# Designing a helical minibinder against phosphoglycolate phosphatase

Target, a phosphoglycolate phosphatase from Pseudomonadota: MHPLLADIRLVAFDLDGTLVDSVPDLAAAVDAALRDQGLAAPGEARVRDWVGNGSRVLMERALHDAVGQSPSDARLEAVHAAFLVHYGRAPCERTRLYPGVRPALDGLRDAGLPLVLVTNKPAAFIAPILERFGLAAHFALCLGGDSLPRRKPDPLPLIHAASRLAVAPRHGLMVGDSRHDIAAGRAAGFRTLAVPYGYNHGEPVSLSRPDGTVESLAELV

Starting binder, 64 residues: MIEEEMEEKLKHMDDLIEDIEWIYKEIKEGDPEDIERDIKILKILLDNLIEVIEEYEELVKEAQ

Modelled complex:
Amino acid sequence: MHPLLADIRLVAFDLDGTLVDSVPDLAAAVDAALRDQGLAAPGEARVRDWVGNGSRVLMERALHDAVGQSPSDARLEAVHAAFLVHYGRAPCERTRLYPGVRPALDGLRDAGLPLVLVTNKPAAFIAPILERFGLAAHFALCLGGDSLPRRKPDPLPLIHAASRLAVAPRHGLMVGDSRHDIAAGRAAGFRTLAVPYGYNHGEPVSLSRPDGTVESLAELV
Amino acid sequence: MIEEEMEEKLKHMDDLIEDIEWIYKEIKEGDPEDIERDIKILKILLDNLIEVIEEYEELVKEAQ
């Protein structure tokens, strides 16, 4: 077991960019929602820079990029609703686990560590993705971006997870790929672990000064 | 619908109240080394609860 797991009694994971590479499916849904508006598709490379802060922010950034100005709330609401419909049809058709994720989750579960999922992705899309990869039984709790009144980088989702599992926050580990994960973890009193391979808005996640970094989650076990 | 949004806010309040009860128990009975952090967490939960209450209040006005 990795030294960062010392005295840890709860491990929280981000989904997009940490466990799964979801950009191909997210980009397909962004493209479809923009085409409904007669707007050009931004492509996977651009979408990759916008992932991690929830689907509404993803669509706000996509629409701003396509139009050149901030959208009205009404337009954003409509385009975001269309995105959710498009994404809901095929949320994990091209989505893949990152290397090392399955053995890491298996090993942590086998070591008796309760695992939770804390993502800014809408909660409705969590179960289909986890079922596709046979991972639904690995998580004691899954929180989406709309599960609570606040989402990452706010500490609330991690505080809530700690409460539900009756684990003091100093014994929690937040594992993620973005500054939002590290900020949420630090504010909640969790230890923080970053992976460099995910989505951090064009910046190295090391700038957020996580307590540790691994190149693959398999290093944890 | 407005009724569905009101139910969602009530569910959020329920979750926050439960979390507040948990952290308050930790303050009273838990590790003394954690007291300052636990107080900070309690304040975060209380601030969130106030915001949800205000959102619920606005929905009640809209439903009238």

The target site centers on a helix whose P155, L156 and I159 form a nonpolar patch beside the polar H160, S163 and R164. One flanking loop supplies L148, P149 and R150, and another supplies A168, P169 and R170. The binder lays two helices across this surface.

All structures and outcomes here are computed predictions, and none is a laboratory measurement. Each round makes substitutions in the binder and is compared with the baseline, the best design so far.

## Round 1: L16->Q + D19->N

L16->Q + D19->N is predicted to weaken binding greatly. In the baseline, binder L16 rests against target L156, and binder D19 hydrogen-bonds to target H160 and S163. The variant has no reliable modelled placement. Making a nonpolar contact polar or neutralizing the aspartate could each be responsible.

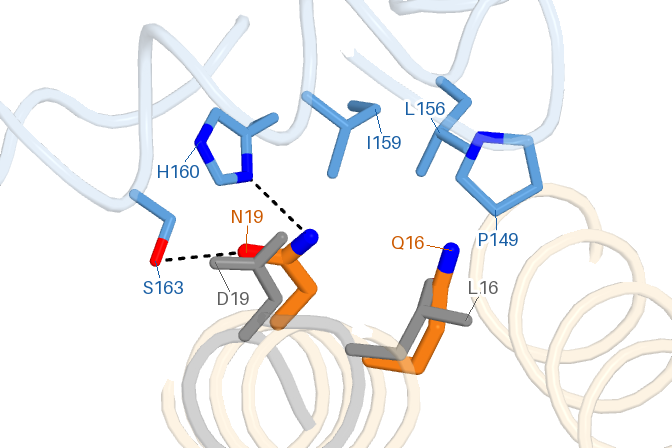
L16->Q + D19->N near target L156, H160 and S163, with old side chains gray, new ones orange and target residues blue. The close-ups each come from a single predicted structure, whose polar contacts are dashed; the description keeps to bonds found in a majority of the models.

## Round 2: D34->N + R37->Q

With D34->N + R37->Q, predicted affinity falls sharply. Binder D34 forms a salt bridge with target R170, while binder R37 puts a like charge near that arginine. The two amides remove both attraction and repulsion, and the binding mode becomes uncertain. The lost bridge may outweigh any relief.

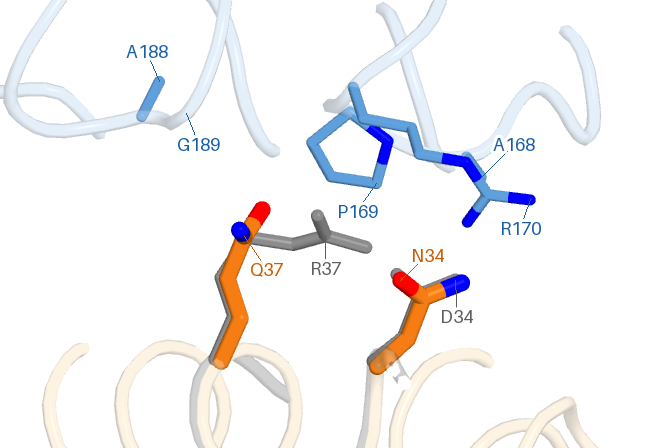
D34->N + R37->Q overlaid on the baseline pose, near target R170, A188 and G189.

## Round 3: D15->F + W22->Q

D15->F + W22->Q is predicted to impair binding severely. Binder D15 lies against target H160, and binder W22 covers target A162 and S163. No dependable complex emerges. Glutamine lacks the broad face of tryptophan, though a bulky ring at position 15 may also fit poorly.

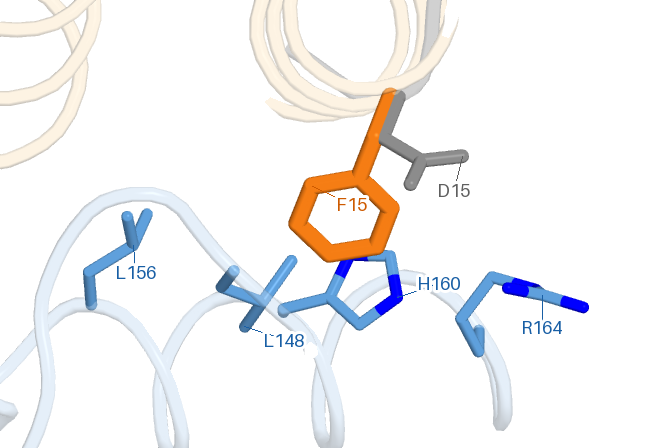
D15->F overlaid on the baseline pose, near target H160 and R164.

## Round 4: I44->F + E62->K

I44->F + E62->K is predicted to strengthen binding. Binder I44 touches only target P155, whereas F44 reaches P155, L156 and I159. Position 62 has no consistent target contact before or after. Fuller coverage of the nonpolar patch is the likely explanation, although neither substitution is tested alone. Both enter the baseline.

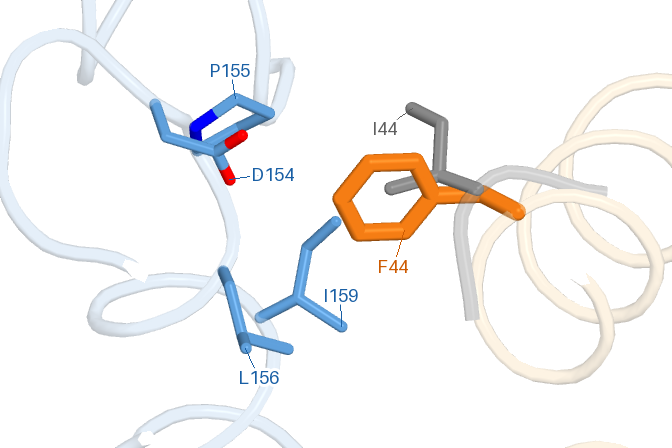
I44->F beside target P155, L156 and I159.

## Round 5: D15->Y + W22->L

The D15->Y + W22->L variant is predicted to bind far more weakly. In this baseline, binder D15 touches target H160 and also pairs with R164, while binder W22 still covers target A162 and S163. The variant cannot be placed with confidence. Tyrosine gives up the charge and leucine offers less surface, so both may contribute.

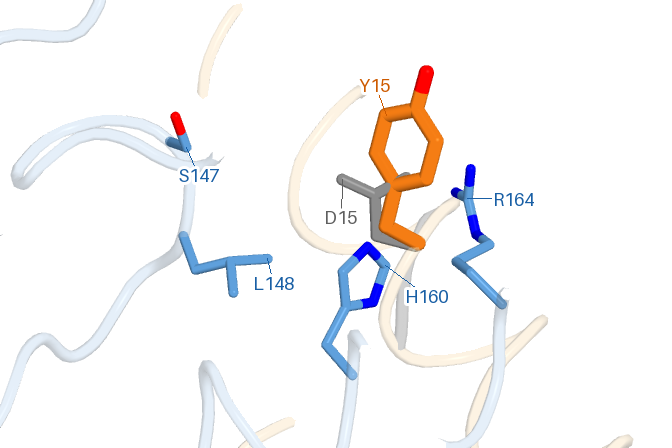
D15->Y superimposed on the baseline pose, near target L148, H160 and R164.

## Round 6: D19->A + W22->F

D19->A + W22->F brings a large fall in predicted affinity. Alanine cannot make the side-chain hydrogen bonds of binder D19 to target H160 and S163, and phenylalanine presents a smaller ring to target A162 and S163. With the pose unresolved, the two effects cannot be separated.

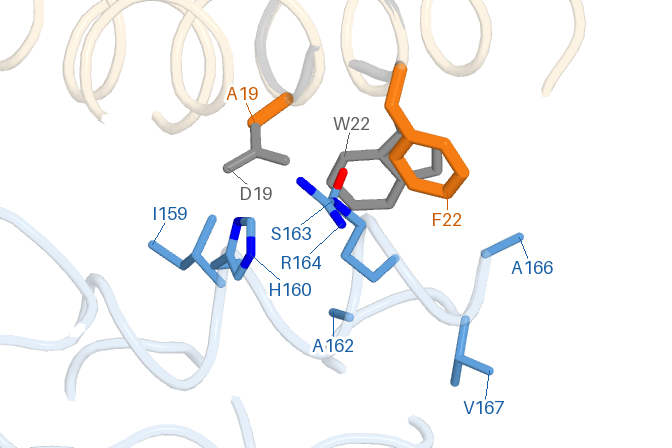
D19->A + W22->F overlaid on the baseline pose, near target H160, A162 and S163.

## Round 7: D31->E + L45->E

D31->E + L45->E is predicted to weaken binding substantially. D31, in the binder's loop, pairs with target R170, and binder L45 sits against target I159. No clear binding mode remains. The first substitution keeps its charge, so suspicion falls mainly on the second, which would press a carboxylate against a nonpolar side chain.

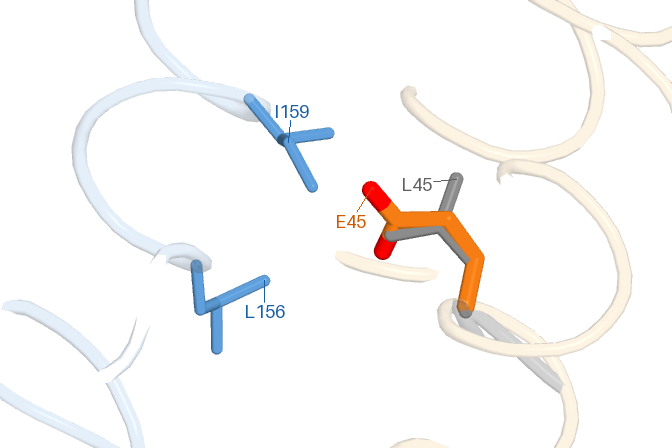
L45->E superimposed on the baseline pose, beside target L156 and I159.

## Round 8: D34->Y

D34->Y is predicted to impair binding greatly. The tyrosine still lies against target R170, but the salt bridge is gone. This single substitution suggests that contact with the arginine is a poor replacement for a complementary charge, in keeping with round 2.

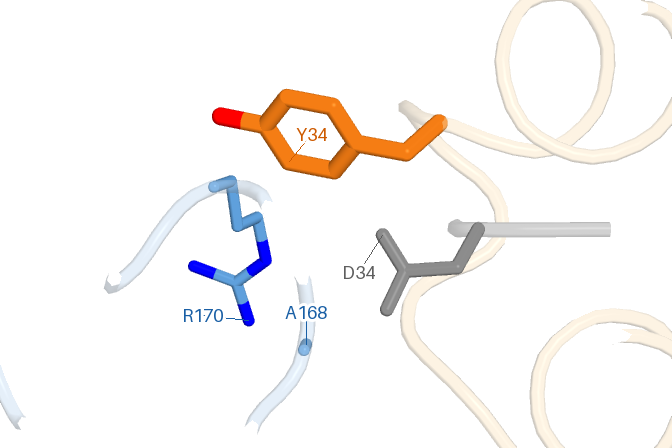
D34->Y beside target A168 and R170.

## Round 9: E18->L + N48->Q

After E18->L + N48->Q, predicted affinity falls steeply. Binder E18 pairs with target R164, whereas L18 only grazes target S163, and binder D15 also loses its bridge to R164. Binder Q48 meets target R150 more fully than N48 does, and binder W22 gains contact with target P169. These gains apparently cannot offset two lost salt bridges.

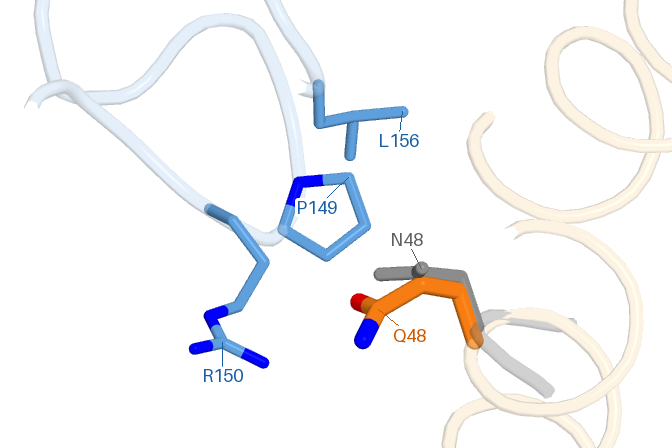
N48->Q near target P149, R150 and L156.

## Round 10: R37->I + L45->N

The R37->I + L45->N variant is predicted to bind much more weakly. Isoleucine removes the like charge near target R170, while asparagine replaces the leucine on target I159, and the binder's placement becomes unreliable. As in round 7, a polar residue at position 45 is a plausible but unisolated cause.

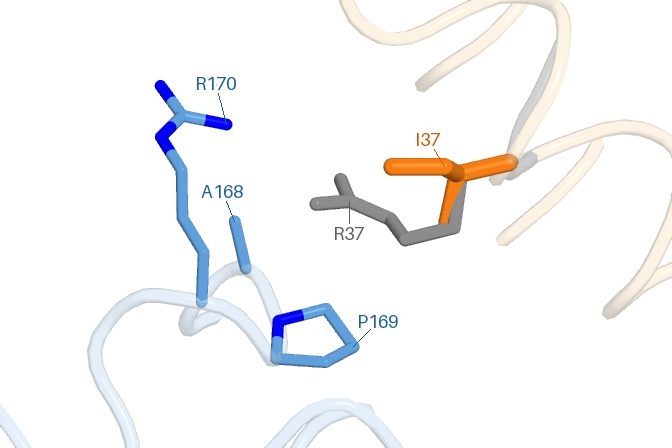
R37->I overlaid on the baseline pose, near target A168, P169 and R170.

## Round 11: L16->V

L16->V is predicted to weaken binding severely. Binder L16 contacts target L156, and with valine no convincing complex is found. Valine is still nonpolar, but it is shorter and its beta-branching suits helices less well, so reach or helix stability may be what is lost.

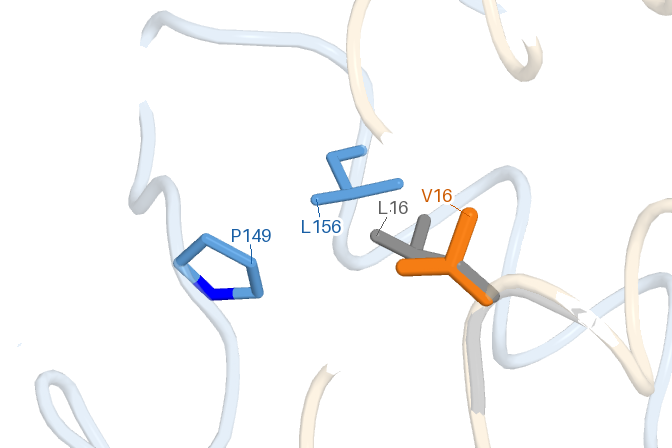
L16->V superimposed on the baseline pose, near target P149 and L156.

## Round 12: H12->Y

H12->Y is predicted to improve binding. Tyrosine keeps the histidine's contacts with target L148 and P149 and adds a hydrogen bond to the backbone of target D146. Its longer, hydroxyl-tipped side chain seems well matched to a loop offering both nonpolar surface and exposed backbone. Y12 joins the baseline.

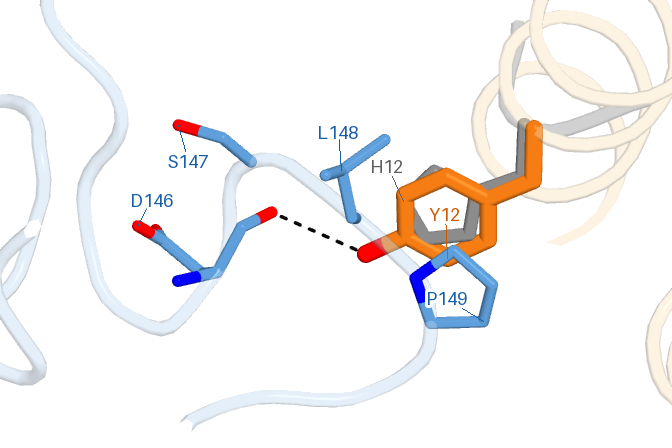
H12->Y beside target D146, L148 and P149.

## Round 13: W22->I

With W22->I, predicted affinity falls by a wide margin. Binder W22 spans target A162, S163 and P169 in this baseline, and the isoleucine variant has no well-defined pose. A small branched side chain probably cannot cover that area. Loss of the tryptophan may likewise contribute in rounds 3, 5 and 6.

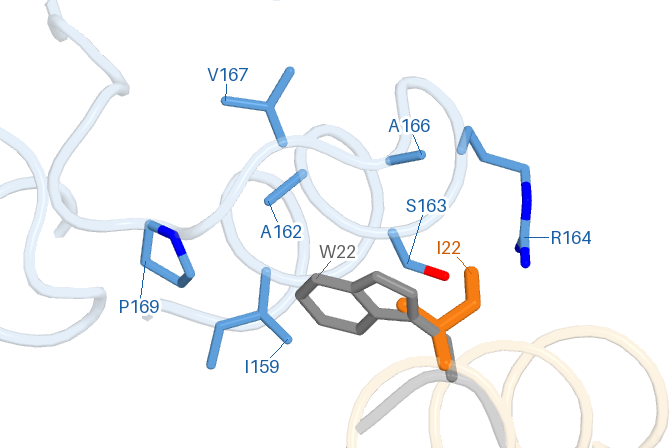
W22->I overlaid on the baseline pose, near target A162, S163 and P169.

## Round 14: E26->K + R37->Q

The E26->K + R37->Q variant is predicted to bind more tightly. Binder K26 rests on target A168, where E26 has no consistent contact. Binder Q37 only brushes target A188 and G189, but the like charge near target R170 is gone, and binder E33 gains a salt bridge to that arginine.

Unlike in round 2, R37->Q here leaves binder D34 in place, suggesting that relieving repulsion may help when the acidic partners remain. The credit belongs to the pair, and both are carried forward.

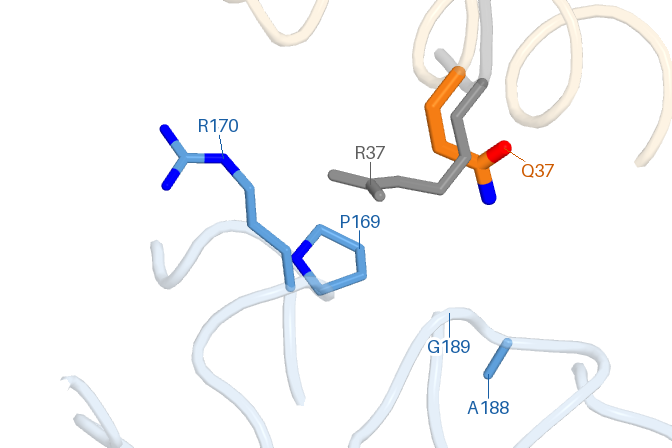
R37->Q near target R170, A188 and G189.

## Round 15: D19->G + K26->L

D19->G + K26->L is predicted to impair binding heavily. Binder L26 keeps the contact with target A168. Glycine, however, gives up D19's hydrogen bonds to target H160 and S163 and its salt bridge to R164, leaving only a faint touch on S163.

Elsewhere, binder Y12 gains contact with target L156 but loses its backbone hydrogen bond, binder L16 leaves L156, and binder E33 loses its bridge. These scattered changes suggest that the interface shifts, perhaps because glycine removes an anchor and loosens the helix.

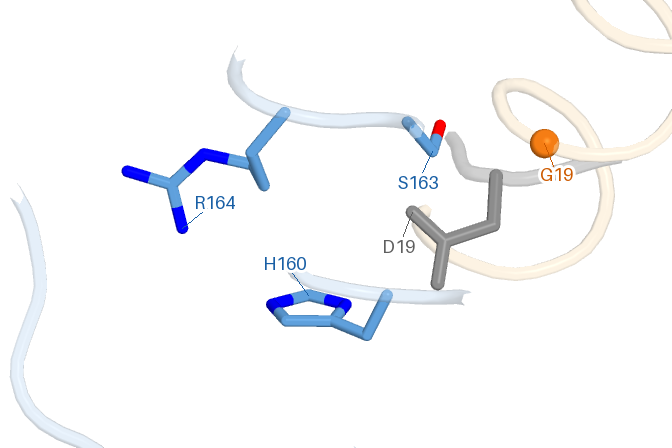
D19->G beside target H160, S163 and R164.

## Round 16: E33->R

E33->R leaves predicted affinity about unchanged, and the baseline keeps E33. A salt bridge to target R170 gives way to a nearby like charge, which would ordinarily be unfavorable. The contacts do not explain this tolerance.

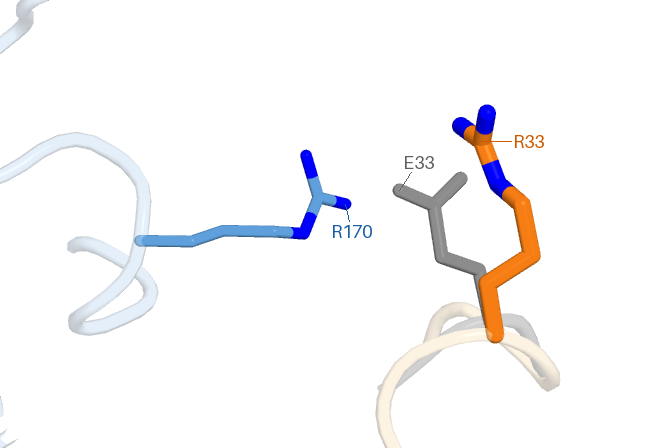
E33->R beside target R170.

## The design with H12->Y + E26->K + R37->Q + I44->F + E62->K

The best design combines rounds 4, 12 and 14. It has a confidently modelled interface and is predicted to bind far more tightly than the starting binder.

Final sequence: MIEEEMEEKLKYMDDLIEDIEWIYKKIKEGDPEDIEQDIKILKFLLDNLIEVIEEYEELVKKAQ

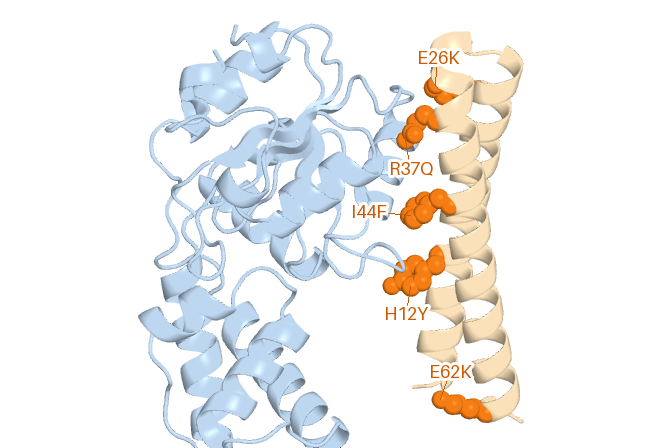
The whole final complex, with the target pale blue, the binder pale orange and side chains that differ from the start as orange spheres.

## What this target wants from a binder

The predictions favor a nonpolar center, with binder L16, I41, F44 and L45 covering target P155, L156 and I159. Large aromatics suit the flanks: tyrosine at binder position 12 for the target's D146 to P149 loop, and tryptophan at 22 over target A162 and S163.

They also favor acids facing the target's polar and basic groups: binder D19 at target H160, S163 and R164, binder E18 at R164, and binder D34 at target R170. Near that arginine, position 33 tolerates a charge reversal, and a neutral Q37 is favored together with K26.

Single substitutions argue most directly against shrinking binder L16 or W22 and against trading D34's charge for a ring. Paired substitutions suggest, less firmly, avoiding polar residues at 45 and the loss of acids at 15, 18 and 19.